User: What is the starting design, and how does it sit on its target?

Advisor: It is a 66-residue minibinder against the toxin ParE1/3/4 from Sphingomonadales. All structures and outcomes here are computed, and none is measured.

Target: MAHIVRSPAARRDTIEIWRYVAQHDRTAADRLVRLFDSKLTMLRDEPLVGSPRPELATGLRSFVVGRYTLFYCPTGHGIELVRILHAARDIGSEQF

Starting binder: DNISDKEYFIIRANVAFYRFSKKGGKSRKEFFSYLAKYFSEQDDYEDFSKYPSEAIDLYDDFFKKQ

Here is the predicted structure of the unmutated complex.
């Protein structure tokens, strides 16, 4: 069965994003996390849909969701979510 | 830290509950079974039993609209 493994960093990113949005609108924060889950489910089943990002880390791919980018690696059994970062951030390889 | 783990559980359990309700889920017992399956399939949490009162509150808040 295909899996979504979420790194410790990605779990912290999820909390931080939820907190940031929830300060303003808790319903919007919950919807955003549901949207991440929906897209991660799609990526689990079709891991090559995202854009390759080898300049950041070997095997890394990205997929934009609203103002955020999901960074993940395909595995033999689905994907590993590595980070969720705001799309406007200056992203370096040290993030991975 | 325990606060971050609890918060992460609540955030993710809300996703599970939403999916459970969209599939026509009806009872507290069905939700708890769904929740256990959801976390085991996501390989995300290994022990959701740490937060049983939070799971009960999620269910009760939704199905007690009054």
């Amino acid at each position: 069965m295909a899996h979504i493994v979420r790194s410790p960093a990605a779990r912290r990113d999820t909390i931080e994003i939820w907190r940031y949005v929830a300060q303003h609108d808790r319903t919007a924060a919950d919807r955003l996390v549901r949207l991440f889950d929906s897209k991660l489910t799609m990526l689990r089943d079709e891991p090559l849909v995202g854009s390759p990002r080898p300049e950041l880390a070997t095997g890394l791919r990205s997929f934009v969701v609203g103002r955020y980018t999901l960074f993940y690696c395909p595995t033999g059994h689905g994907i590993e979510l590595v980070r969720i970062l705001h799309a406007a951030r200056d992203i370096g390889s040290e993030q991975f | 830290d325990n606060i971050s783990d609890k918060e992460y559980f609540i955030i993710r359990a809300n996703v599970a509950f939403y999916r459970f309700s969209k599939k026509g889920g009806k009872s507290r017992k069905e939700f708890f079974s769904y929740l256990a399956k959801y976390f085991s399939e996501q390989d995300d949490y290994e022990d959701f039993s740490k937060y049983p009162s939070e799971a009960i509150d999620l269910y009760d808040d939704f199905f007690k609209k009054q």

The binder's first helix lies across the target's helices, with Tyr8, Ile11 and Val15 packing against a surface that includes target Ile15, Trp18 and Val33. Binder residues 42 to 44 meet the target's N-terminal strand.

User: What does a mutant with Arg12Leu, Val15Phe, Arg19Gln and Tyr38Asp do?

Advisor: Predicted affinity decreases sharply, and no reliable pose emerges. Binder Arg12 and Arg19 in the first helix and Tyr38 in the second originally make polar contacts with target Asp37, while Val15 packs beside it. Removing positive charges and adding a negative one plausibly suits that acid poorly.

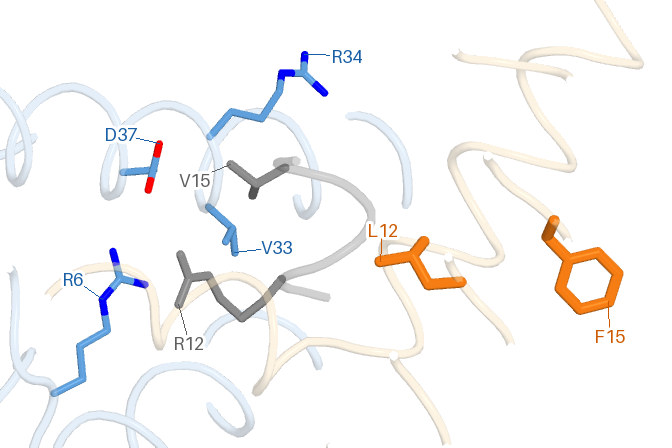
Val15Phe and Arg12Leu overlaid on the earlier pose near target Arg6, Val33, Arg34 and Asp37, with old side chains gray, new ones orange and target residues blue. Dashes in these pictures mark polar contacts in a single prediction; the text counts only contacts that most of the models share.

User: What about Arg12Asn, Tyr18Trp, Arg19Lys and Asp43Glu?

Advisor: The modelled interaction gets much weaker, with placement uncertain. The substitutions alter the arginines paired with target Asp37, the ring against target Arg34 and the loop residue on target Val5. Their effects cannot be separated.

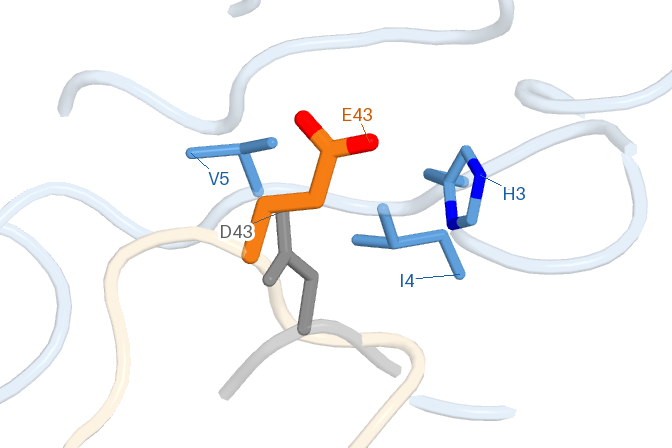
Asp43Glu with target His3, Ile4 and Val5.

User: And Tyr18Leu, Glu41Asp, Asp43Tyr and Asp44Ser?

Advisor: This mutant is inferior by the score and has no dependable pose. Serine cannot reproduce the salt bridges from Asp44, in the binder's third helix, to target Arg6 and Arg11, though the other substitutions may matter as much.

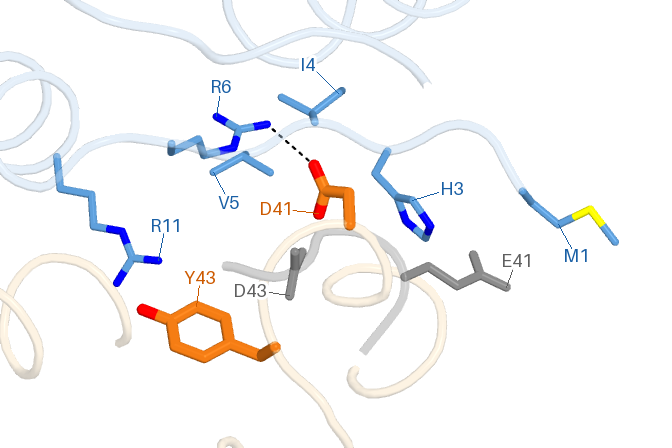
Glu41Asp and Asp43Tyr near target His3, Val5 and Arg6.

User: How do Ser4Arg, Tyr8Phe, Arg12Ser and Arg19Gln fare?

Advisor: They are predicted to impair binding severely, leaving the pose unresolved. Both arginines that pair with target Asp37 disappear, and a new one arrives near an arginine-rich part of the target. Either change could be unfavorable.

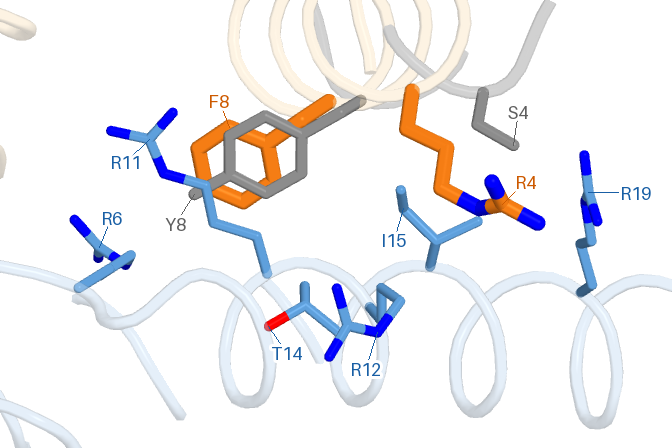
Tyr8Phe and Ser4Arg near target Arg11, Arg12 and Ile15.

User: What happens with Glu7Ile and Gln42Asp?

Advisor: Predicted affinity is about the same, so the start remains the working design. Binder Ile7 keeps the packing on target Ile15 but loses glutamate's salt bridge to target Arg19. Binder Asp42 turns a hydrogen bond with target Arg6 into a salt bridge, and Glu41 pairs with target Arg44. Gains and losses may cancel.

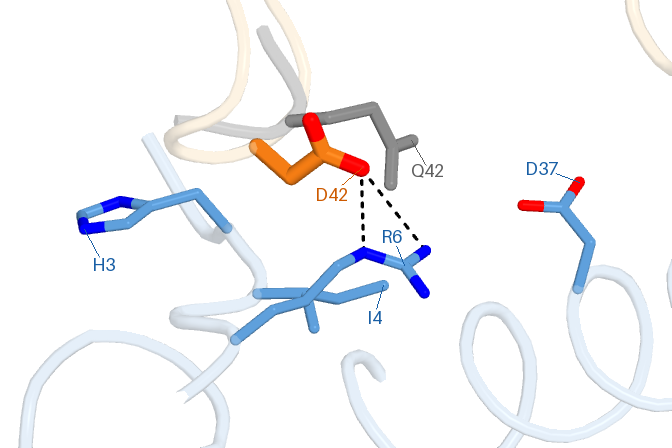
Gln42Asp with target Ile4, Arg6 and Asp37.

User: And Glu41Lys alone?

Advisor: The modelled interaction gets weaker, with no trustworthy pose. Glu41, in the binder's second helix, only grazes target Ala2 and His3, so its contacts do not explain the loss.

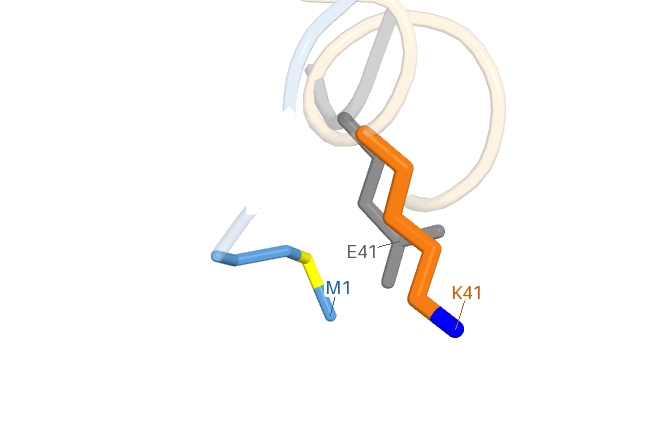
Glu41Lys overlaid on the earlier pose near target Met1.

User: What comes of Ser4Val, Tyr8Trp, Arg12Asp and Tyr45Gln?

Advisor: The mutant is far inferior by the score, and its placement is unclear. Binder Asp12 would put an acid near target Asp37, and Trp8 may crowd the site tyrosine occupies against target Arg11, Thr14 and Ile15.

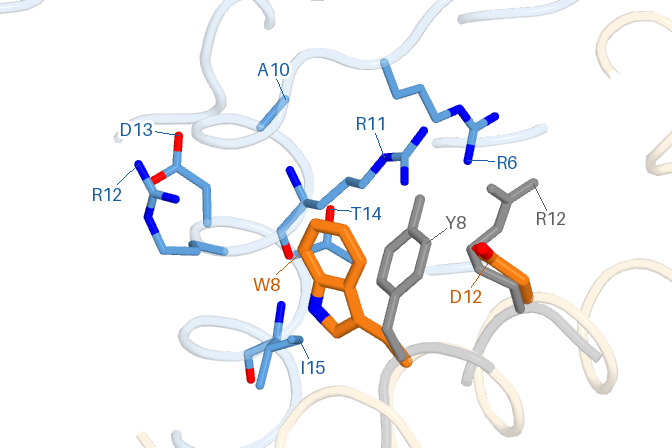
Tyr8Trp and Arg12Asp overlaid on the earlier pose near target Arg6, Arg11, Thr14 and Ile15.

User: What about Ser4Gln, Ile11Leu, Phe17Leu and Glu41Lys?

Advisor: Predicted affinity increases, and this becomes the working design. Where serine only brushed target Ile15, binder Gln4 packs against it and target Arg12. Binder Leu11 keeps target Ile15 and Trp18, trading Val33 for Thr14. Position 17 makes no lasting contact, Lys41 stays peripheral, and binder Arg12 loses its salt bridge. Better packing along the first helix may outweigh that loss, but no substitution can take the credit alone.

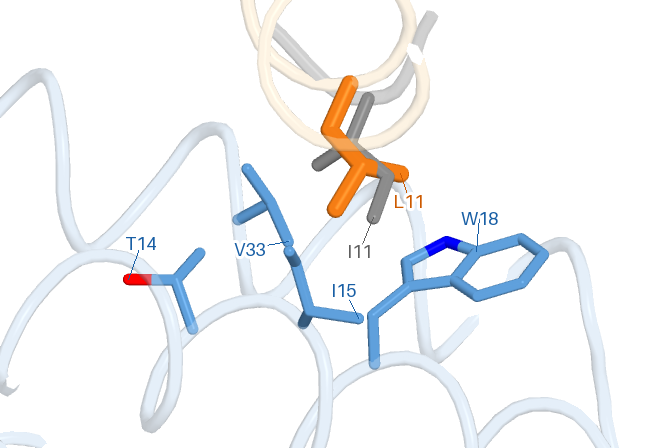
Ile11Leu with target Thr14, Ile15, Trp18 and Val33.

User: What does Asp44Leu do on that background?

Advisor: The modelled interaction gets much stronger, and the substitution is carried forward. In the preceding design Asp44 no longer has a steady partner, whereas leucine packs on target Arg6, probably along its hydrocarbon stretch. The pose shifts too: binder Arg12 regains target Asp37 and packs on Val33, while binder Val15 moves to target Asp30. The benefit may come partly from this reseating.

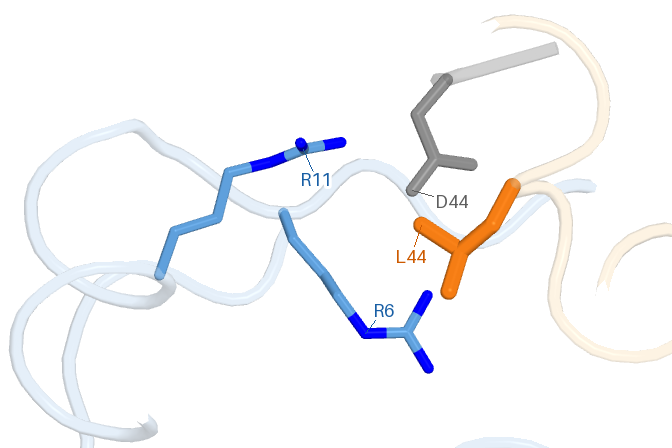
Asp44Leu with target Arg6 and Arg11.

User: How about Gln4Asp with Asp43Thr?

Advisor: Together they are predicted to impair binding greatly. Binder Asp4 gains a salt bridge to target Arg12 but loses glutamine's packing there and its hydrogen bond to the backbone of target Pro8. In the loop, Thr43 keeps a bond to the backbone of target Ile4 but loses the packing on it and the hydrogen bond to target His3. The new charge pair apparently cannot compensate.

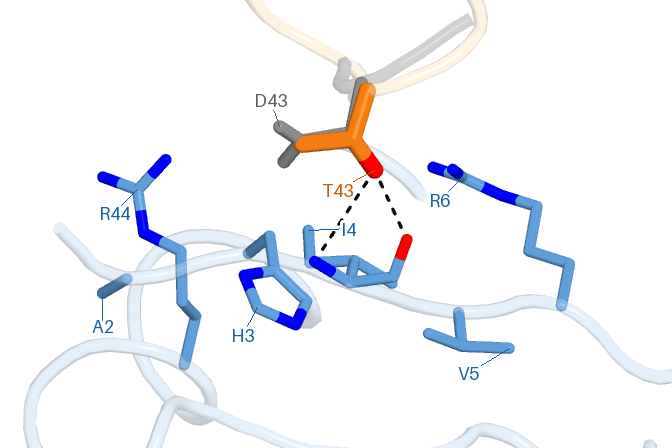
Asp43Thr with target His3, Ile4 and Arg44.

User: And Arg12Tyr by itself?

Advisor: Predicted affinity decreases steeply, and no convincing pose remains. Despite lying near the like charge of target Arg6, binder Arg12 packs on target Val33 and pairs with Asp37. Tyrosine offers bulk without the charge, suggesting that this site needs a long, positive side chain.

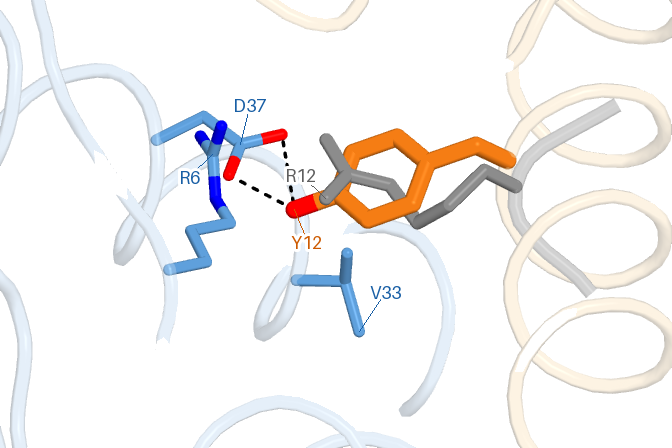
Arg12Tyr with target Arg6, Val33 and Asp37.

User: What do Gln4Leu and Tyr18Ser give?

Advisor: This mutant is superior by the score and becomes the working design. Binder Leu4 gives up hydrogen bonds but packs on target Pro8 and Arg12, whose ring and long chain offer nonpolar surface. Binder Ser18 hydrogen-bonds to target Arg26, where tyrosine packed. Binder Asp5 also gains a salt bridge to target Arg11, and Tyr8 a hydrogen bond to target Arg6. Either substitution could drive the gain.

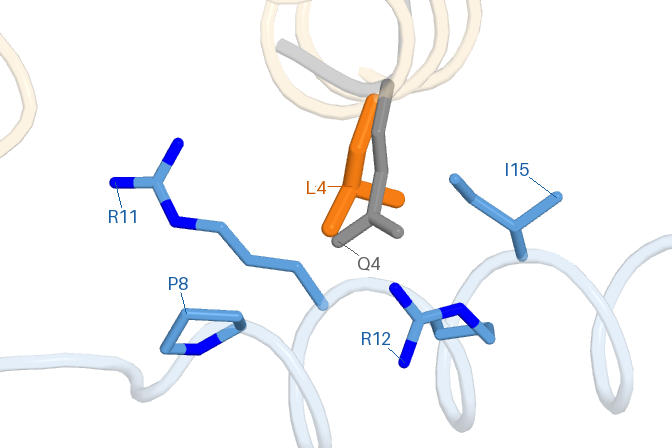
Gln4Leu with target Pro8, Arg11, Arg12 and Ile15.

User: What is the effect of Leu44Trp?

Advisor: The modelled interaction gets far weaker. Tryptophan fails to keep leucine's hold on target Arg6, and contacts along the first helix rearrange, with binder Lys22 losing its hydrogen bond to target Thr27. The ring may be too bulky to sit as leucine does.

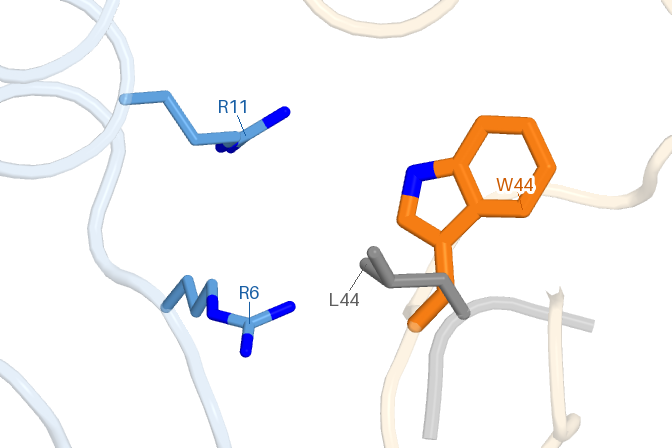
Leu44Trp with target Arg6 and Arg11.

User: And Tyr8Phe together with Arg12Tyr?

Advisor: The pair is predicted to impair binding heavily, and the pose is uncertain. Binder Phe8 lacks the hydroxyl for bonding to target Arg6, and Tyr12 cannot form a salt bridge with target Asp37. Arg12Tyr is already costly alone, so this says little about position 8.

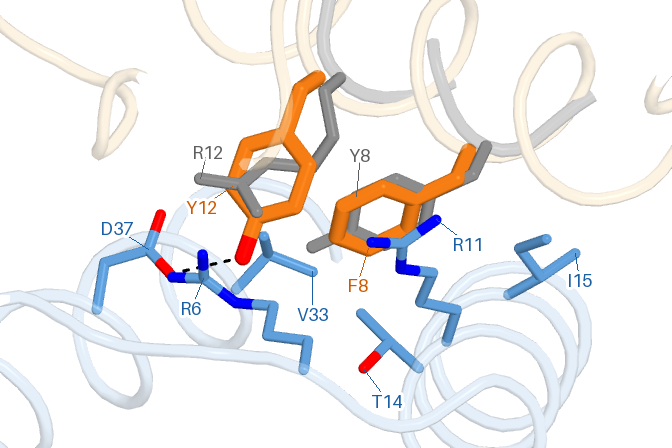
Tyr8Phe and Arg12Tyr with target Arg6, Ile15, Val33 and Asp37.

User: How do Asn14Ile and Arg19Lys fare?

Advisor: Predicted affinity decreases greatly. Binder position 14 goes from brushing target Arg26 to brushing Trp18, and Lys19 lies against target Arg34 much as arginine does. These local changes explain little, but binder Ser18, Lys22 and Gln42 lose hydrogen bonds to target Arg26, Thr27 and Thr41, respectively.

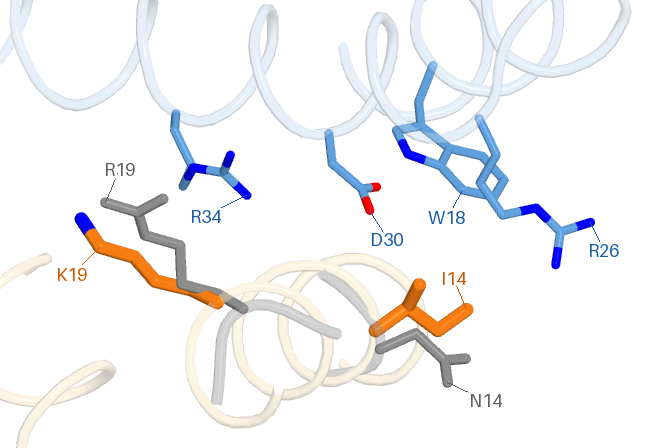
Arg19Lys and Asn14Ile with target Trp18, Arg26, Asp30 and Arg34.

User: What about Leu44Glu?

Advisor: It is inferior by the score. Glutamate keeps the packing on target Arg6 and adds a salt bridge, yet binder Arg12 leaves target Val33, Lys22 loses target Thr27, and Ser18 switches from target Arg26 to Arg34. Leucine seems to support a better overall seating.

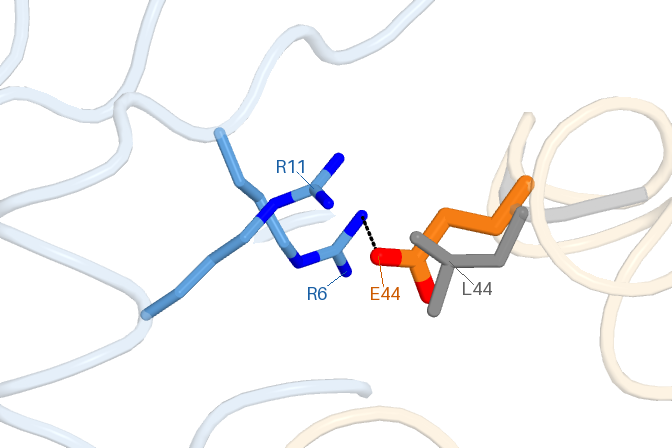
Leu44Glu with target Arg6 and Arg11.

User: Which design comes out best overall?

Advisor: The one carrying Ser4Leu, Ile11Leu, Phe17Leu, Tyr18Ser, Glu41Lys and Asp44Leu. It is far superior to the start by the score, and its interface is predicted with confidence.

Final binder: DNILDKEYFILRANVALSRFSKKGGKSRKEFFSYLAKYFSKQDLYEDFSKYPSEAIDLYDDFFKKQ

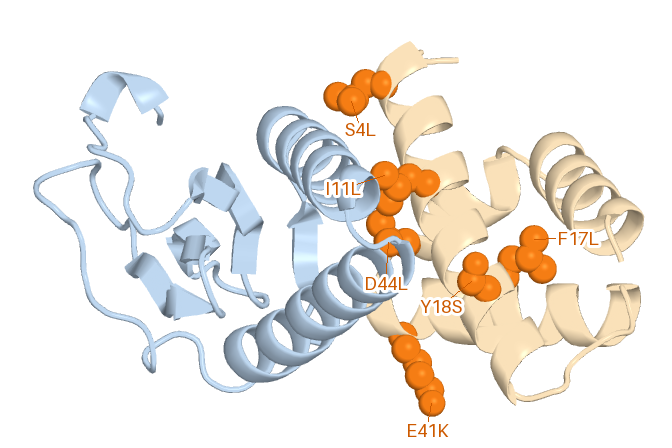
The final complex, with the target pale blue, the binder pale orange and side chains that differ from the start as orange spheres.

User: So what does this target want from a binder?

Advisor: The predictions favor a first helix with Leu4 on target Pro8 and Arg12, Tyr8 and Leu11 around target Ile15, and Arg12 reaching target Val33 and Asp37. Polar contacts surround this core: binder Asp5 and Asp47 pair with target Arg11, Glu7 with target Arg19, and Ser18 and Lys22 bond to target Arg26 and Thr27. At the target's strand, they favor hydrogen bonding from binder Gln42 and Asp43, and a medium-sized nonpolar side chain at 44 against target Arg6.

Single substitutions support Arg12 and Leu44 most directly; the other preferences rest on combined changes or modelled contacts. The predictions argue against replacing binder Arg12, putting a large ring at 44, or adding acids merely because target arginines are near, since a new salt bridge can come with a poorer fit elsewhere.